Side-chain swaps in a nanobody against a response regulator receiver domain

The target was a response regulator receiver domain-containing protein from Alphaproteobacteria, possibly one domain of a longer chain. Its site consisted mostly of loops, with a few strand and helix residues.

Target sequence: MALIGHQPIASGSSELKGTHILLVEDSWQLGNAMKRLLRLLGADVSGPAATIADAERLIAEDTPDVGIIDINLRDGERSNDLIDRLHELCIPVLVVTGYSTVSLPPGKAEAILTKPVRAETLLATLRPILNRQKER

Starting nanobody: QLQLVESGGGLVQAGGSLRLSCTASGRSLIMGWFRQGPGKEREFVARIRISSGSTYYADSVKGRFTISRDNAKNTLYLQMNSLKSEDTAVYYCAAADYPSGIEPSDYDSWGKGTRVTVSS

Predicted complex (target, then binder):
Amino acid sequence: MALIGHQPIASGSSELKGTHILLVEDSWQLGNAMKRLLRLLGADVSGPAATIADAERLIAEDTPDVGIIDINLRDGERSNDLIDRLHELCIPVLVVTGYSTVSLPPGKAEAILTKPVRAETLLATLRPILNRQKER
Amino acid sequence: QLQLVESGGGLVQAGGSLRLSCTASGRSLIMGWFRQGPGKEREFVARIRISSGSTYYADSVKGRFTISRDNAKNTLYLQMNSLKSEDTAVYYCAAADYPSGIEPSDYDSWGKGTRVTVSS
């Protein structure tokens, strides 16, 4: 839904080229739409993973540069554990939620976006996160 | 710049496997593998961020090649499975203190390369 009707992205945009993104989202329709958007921007996307177990399997197979995690999975406490795991691996996390308030440990997420998520907002949020990785 | 020494290249049958190694004289932020086939420009294969272990692969090798590292030994590996004749190339280890990179110009230290020949 957040990706339906989004504004056109400039043809040939490659701002996420060379970036590996883990996407965790249990809505097949939204997850696939978000994956298509991220791939249009040049990213390689693992997922969408509908469960924490699938997300952990994907991380073990191919460790991502950044995680985009929907906190609204059926088991919110397991999502927090995944976020903690990514933090421990030095993998920045962008949280996406349908709620106006989110209960997360302080400093665990680089940013929190409320659905619906527009393409320009997603890119503007990801860009600083990825630039901090470039400085390390 | 870092000194990078590759090893593990050789002749292998199509469908076979090889493991390449690269020993580095020190640490960097990112390390990767590039290759140059006959008459072609040097092309990206895979890279790994040393601190997180996060990886990125060229589409042509994804699912067949695995990049990894041993930080205690400053050693980078490339496990190459299901090899094809198109994988024939000189393979170069590369390193950078700048974390971007799928272009050769993103890397500031290079090995001399190790040859991989895949016979059909």
């Amino acid at each position: 839904m957040a990706l339906i009707g989004h504004q056109p992205i400039a043809s040939g945009s490659s701002e996420l080229k060379g970036t590996h993104i883990l996407l965790v989202e249990d809505s097949w329709q939204l997850g696939n739409a978000m994956k298509r958007l991220l791939r249009l921007l040049g990213a390689d996307v693992s997922g969408p993973a509908a469960t924490i177990a699938d997300a952990e399997r994907l991380i073990a197979e191919d460790t991502p540069d950044v995680g985009i995690i929907d906190i609204n999975l059926r088991d919110g406490e397991r999502s927090n554990d995944l976020i903690d795991r990514l933090h421990e691996l030095c993998i920045p996390v962008l949280v996406v939620t349908g709620y106006s308030t989110v209960s997360l440990p302080p400093g665990k997420a680089e940013a929190i976006l409320t659905k619906p998520v527009r393409a320009e907002t997603l890119l503007a949020t990801l860009r600083p996160i990825l630039n901090r990785q470039k400085e390390r | 710049q870092l000194q990078l020494v590759e090893s593990g290249g050789g002749l292998v049958q199509a469908g076979g496997s090889l493991r390449l190694s690269c020993t580095a004289s020190g640490r960097s932020l990112i390390m990767g593998w590039f290759r140059q086939g006959p008459g072609k420009e040097r092309e990206f294969v895979a890279r790994i961020r040393i601190s997180s272990g996060s990886t990125y692969y060229a589409d042509s090798v994804k699912g067949r090649f695995t990049i990894s590292r041993d930080n205690a030994k400053n050693t980078l590996y490339l496990q190459m499975n299901s090899l094809k004749s198109e994988d024939t190339a000189v393979y170069y280890c590369a390193a950078a203190d700048y974390p971007s990179g799928i272009e050769p110009s993103d890397y500031d230290s290079w090995g001399k390369g190790t040859r991989v020949t895949v016979s059909s």

On the target, the site took in K17 to H20, G42 and D44, the acidic loop D62 to D65, L89 to I91, and the tail from L130 onward. Numbering is sequential along each chain and follows no antibody scheme. All structures and binding effects described here were computed rather than measured. Each trial altered the current lead, the best nanobody so far.

Trial 1 made the swap I102->Y, replacing an isoleucine that rested against target K17. Predicted binding was weaker. No reliable pose emerged, so it is only an inference that the ring was too bulky there.

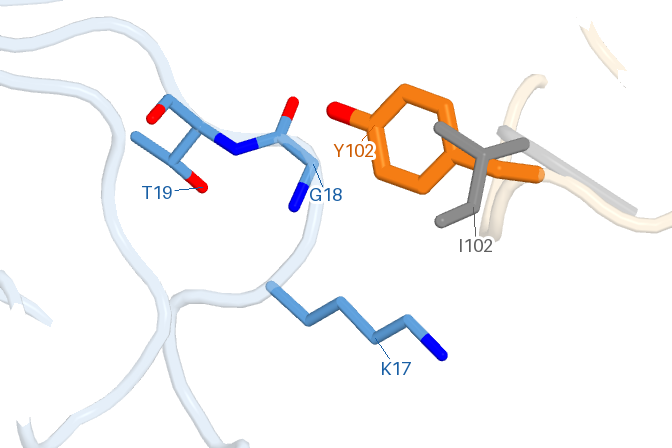
I102->Y overlaid on the earlier pose near target K17, G18 and T19, with the old side chain gray, the new one orange and target residues blue. Each close-up shows one of several predicted models, with close polar atoms joined by dashes; the text follows the consensus of the predictions, so the two can differ.

Trial 2 tried Y56->V + S100->G. The tyrosine lay against target G18, T19 and D44, while the serine had no stable partner. The variant was a poorer predicted binder and could not be placed with confidence. Losing the broad aromatic surface was a plausible cause, though the glycine may have contributed.

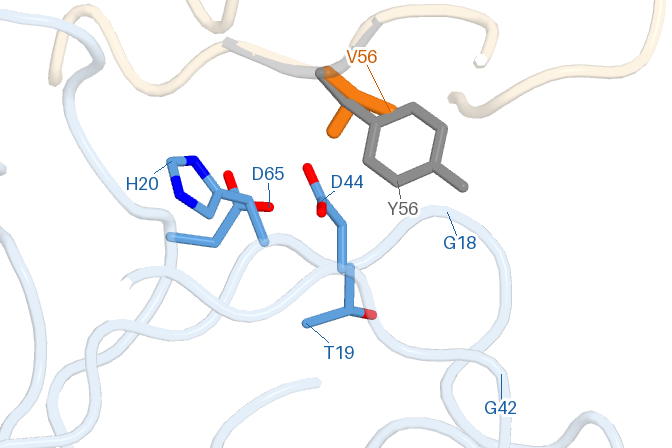
Y56->V overlaid on the earlier pose near target G18, T19 and D44.

In trial 3, R49->Q replaced an arginine that formed a salt bridge with target D65. The nanobody was predicted to bind more weakly, and its pose was uncertain. Glutamine can hydrogen bond but is neutral, which suggests that the charge mattered.

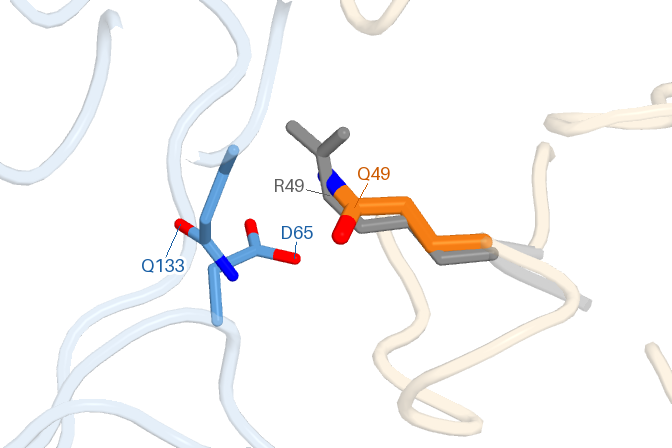
R49->Q overlaid on the earlier pose near target D65 and Q133.

Trial 4 combined L29->V + S100->L. The leucine only grazed target R136, and the serine made no lasting contact. The modelled interface improved, and this became the current lead. Binder V29 now met target E135, and binder L100 settled against target L130. Pairing two leucines could shield nonpolar surface from water, but neither swap was tested alone.

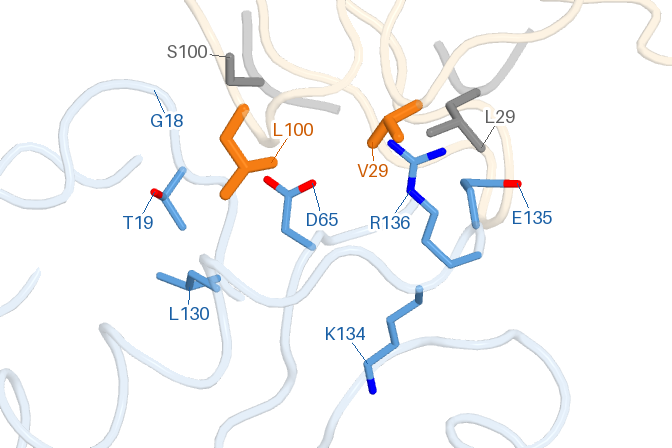
L29->V + S100->L with target L130, E135 and R136.

Trial 5 introduced S51->I + I102->L, where the serine brushed target E135 and the isoleucine contacted target K17. Predicted binding was much weaker, with no dependable pose. Leucine branches differently from isoleucine, so shape may have mattered at 102, or position 51 may have resisted a larger, nonpolar group.

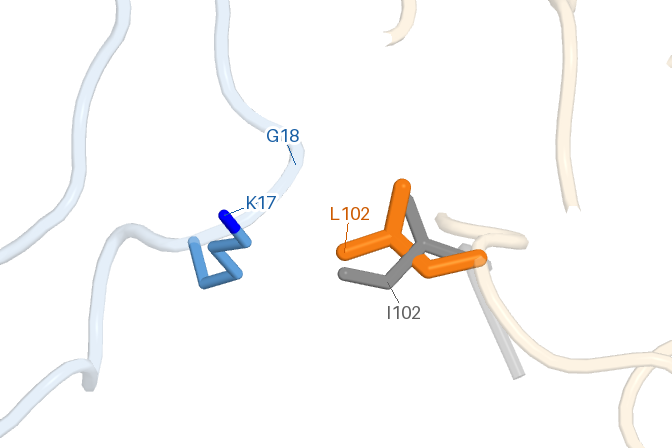
I102->L beside target K17 and G18.

Trial 6 made S54->L + L100->R. The serine sat against target T63, P64 and D65 and hydrogen bonded to D65, while the leucine touched target L130. This was a far poorer predicted binder whose placement was unresolved. Leucine may have crowded the target loop, and arginine may have brought charge to a nonpolar contact.

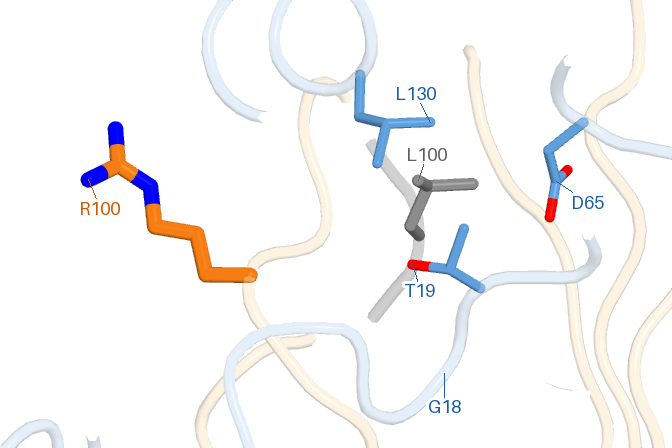
L100->R overlaid on the earlier pose near target T19, D65 and L130.

Trial 7, G101->A + S105->G, changed two residues with no consistent target contact. The modelled interface deteriorated sharply, leaving no trustworthy pose. Contacts did not explain this, although adding or removing glycine can alter the shapes a loop adopts.

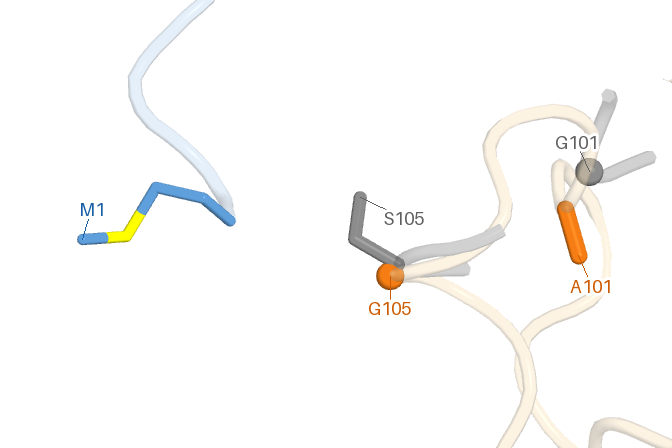
G101->A + S105->G overlaid on the earlier pose, with target M1.

In trial 8, P99->L replaced a proline in faint contact with target L130 and N131. The variant was predicted to bind more weakly. The leucine met target L130 and formed a backbone hydrogen bond with target Q133, and other gains included a salt bridge from binder D97 to target K134. However, binder T55 lost its hydrogen bonds to target D62 and T63, and binder Y56 left target T19. Gains near the tail apparently did not repay those losses.

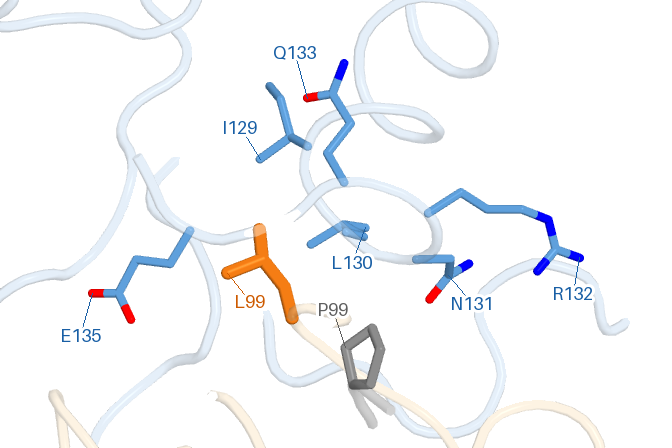
P99->L beside target L130, N131 and Q133.

Trial 9 paired R49->Q + S51->H. In the current lead, the arginine skimmed target L130, Q133 and K134, and the serine just reached target E135. Predicted binding was far weaker, and the pose was unclear. The glutamine had already been unfavorable alone in the starting design, but the histidine's share could not be separated.

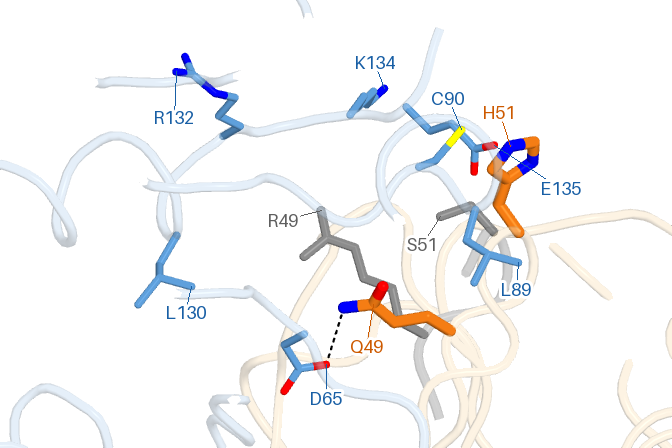
R49->Q + S51->H with target D65, C90, L130 and E135.

Trial 10 tested I50->K + S105->L at two positions without a steady hold on the target. The result was a poorer predicted binder. Neither new residue engaged the target, yet binder T55 lost its hydrogen bond to target D62 and binder L100 parted from target L130. The effect was probably indirect, through loop shape.

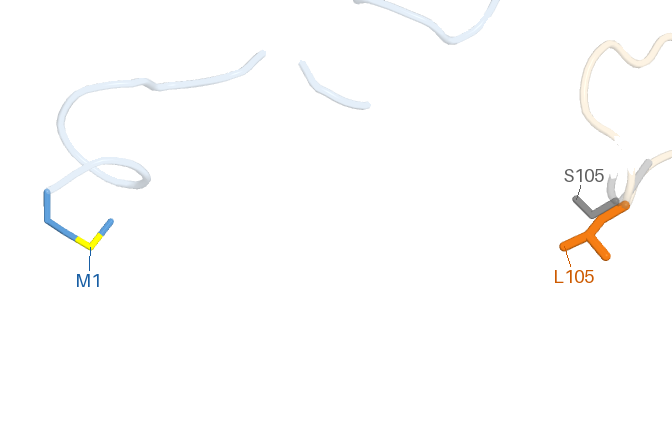
S105->L with target M1.

Trial 11 made S54->G, removing the side chain that lay along target T63, P64 and D65 and hydrogen bonded to D65. Predicted binding was stronger, and the swap joined the current lead. Glycine made only light contact with that loop, and binder T55 lost its bond to target D62, so contacts alone did not explain the gain. Glycine's small size or backbone freedom may have eased a tight fit.

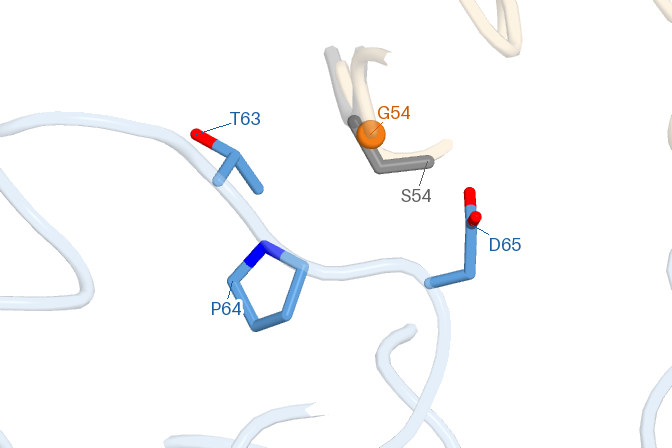
S54->G beside target T63, P64 and D65.

Trial 12 tried V29->I + P99->R. By now the valine had no regular partner, and the proline leaned on target N131. The modelled interface deteriorated. Binder I29 reached target Q133 and binder S52 met target I91, but the arginine hardly touched N131, and binder I102 lost contact with target G18. Both replacements of proline accompanied setbacks, hinting that its rigidity helped.

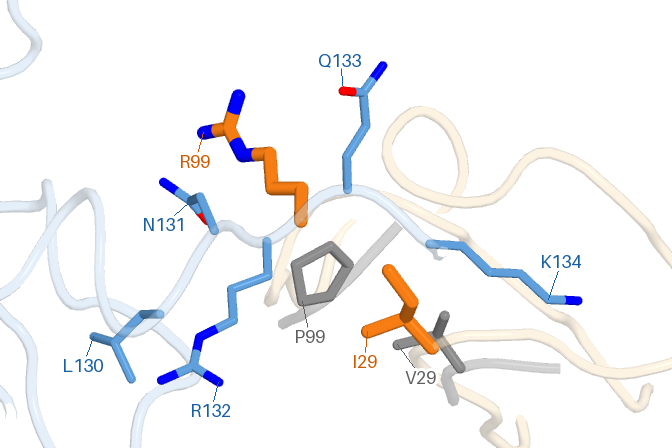
V29->I + P99->R with target N131 and Q133.

Trial 13 combined R47->I + I102->Y. The arginine hydrogen bonded to the backbone of target G18 and formed a salt bridge with target D65, while the isoleucine covered target K17 and G18. The nanobody was predicted to bind much more weakly and had no convincing pose. Isoleucine can supply neither of the arginine's polar interactions, which probably compounded the tyrosine's earlier cost.

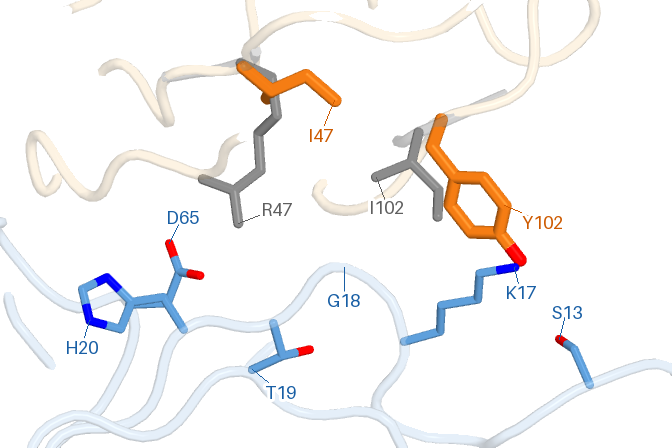
R47->I + I102->Y overlaid on the earlier pose near target K17, G18 and D65.

In trial 14, G54->S + I102->G altered the glycine grazing target T63 to D65 and the isoleucine against target K17 and G18. Predicted binding was far weaker, without a settled pose. The pair reversed a favorable swap and deleted a packing side chain, and both probably hurt.

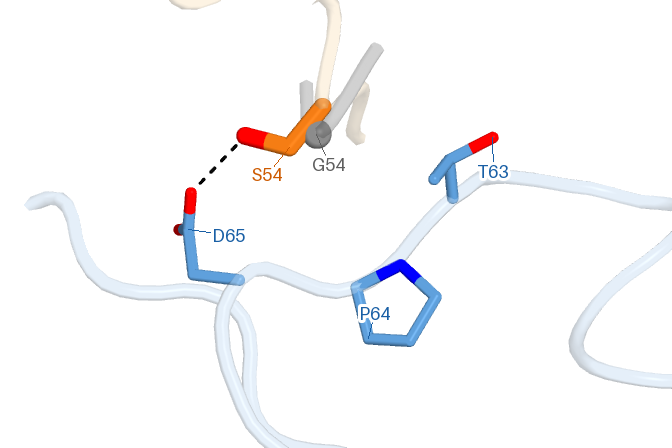
G54->S beside target T63, P64 and D65.

Trial 15 made L100->A + I102->E, replacing the nonpolar residues that met target L130 and target K17 and G18, respectively. The modelled interface deteriorated greatly, and the pose shifted. Binder A100 formed a backbone hydrogen bond with target G18, while binder E102 lay near the like-charged target D44. Binder R47 moved its salt bridge from target D65 to D44, binder R49 moved its hydrogen bond from the backbone of target L130 to that of G18, and binder S52 left target C90. Reduced packing and charge repulsion were both plausible causes.

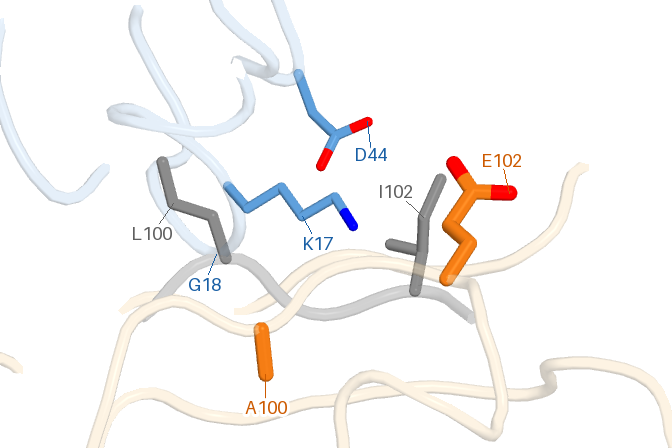
L100->A + I102->E near target K17, G18 and D44, with the old binder overlaid on the new pose.

Trial 16 tested R47->Y + S51->T. The arginine linked target G18 and D65, and the serine lightly touched target Q133. The variant was a much poorer predicted binder and could not be reliably positioned. Like isoleucine, tyrosine lacks the charge to pair with D65, a likely explanation, although position 47 was never changed alone.

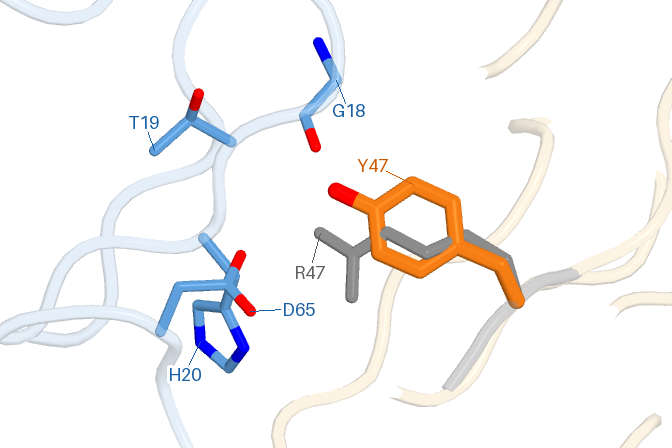
R47->Y overlaid on the earlier pose near target G18, H20 and D65.

Trial 17 introduced T55->S + L100->I. The threonine's backbone hydrogen bonded to target H20 and T63, and the leucine rested on target L130. This nanobody was predicted to bind more tightly and became the current lead. Serine kept both backbone bonds, while isoleucine contacted target G18 and T19 as well as L130. Its branching closer to the backbone may have suited that patch, but the serine could share the credit.

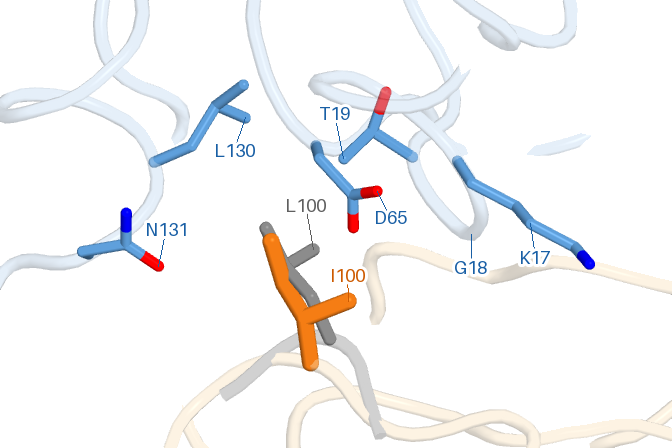
L100->I with target G18, T19 and L130.

Trial 18 made Y56->G + I100->E. Both old residues lay against target G18 and T19, with the tyrosine also reaching target D44 and the isoleucine target L130. Predicted binding was much weaker, and no credible pose was found. The pair probably stripped packing from that patch while adding negative charge near an acidic surface.

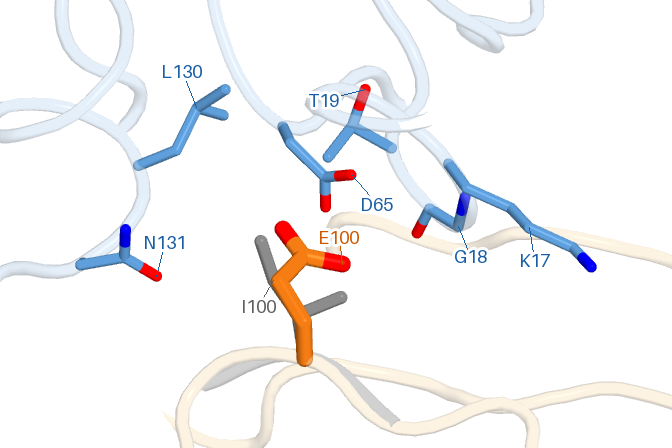
I100->E overlaid on the earlier pose near target T19, D65 and L130.

The best design overall came from trial 17. It differed from the start by L29->V + S54->G + T55->S + S100->I and was a far better predicted binder, with a confidently modelled interface.

Final nanobody: QLQLVESGGGLVQAGGSLRLSCTASGRSVIMGWFRQGPGKEREFVARIRISSGGSYYADSVKGRFTISRDNAKNTLYLQMNSLKSEDTAVYYCAAADYPIGIEPSDYDSWGKGTRVTVSS

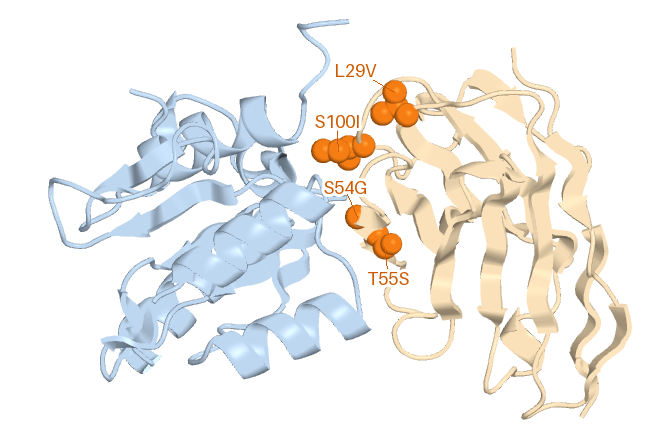
The final complex, with the target pale blue, the binder pale orange and side chains that differ from the start as orange spheres.

The predictions favored a binder that met the target's aspartates with positive charge: R47 and R49 against target D65, and K62, which was never varied, against target D44. The two arginines also hydrogen bonded to the target backbone at G18 and L130. Alongside these charges, they favored an aromatic residue at binder 56 over target G18, T19 and D44, a branched nonpolar residue at 100 reaching target L130, and isoleucine at 102 against target K17.

They also favored glycine at binder 54, beside the backbone bonds from position 55 to target H20 and T63, and proline at 99 against target N131 and Q133. Binder S52 and Y57 completed the interface on target C90 and D62. The changes to avoid, judged largely from paired swaps, were neutralizing either arginine, shrinking position 56, adding bulk at 54, placing charge at 100, and replacing P99 or I102.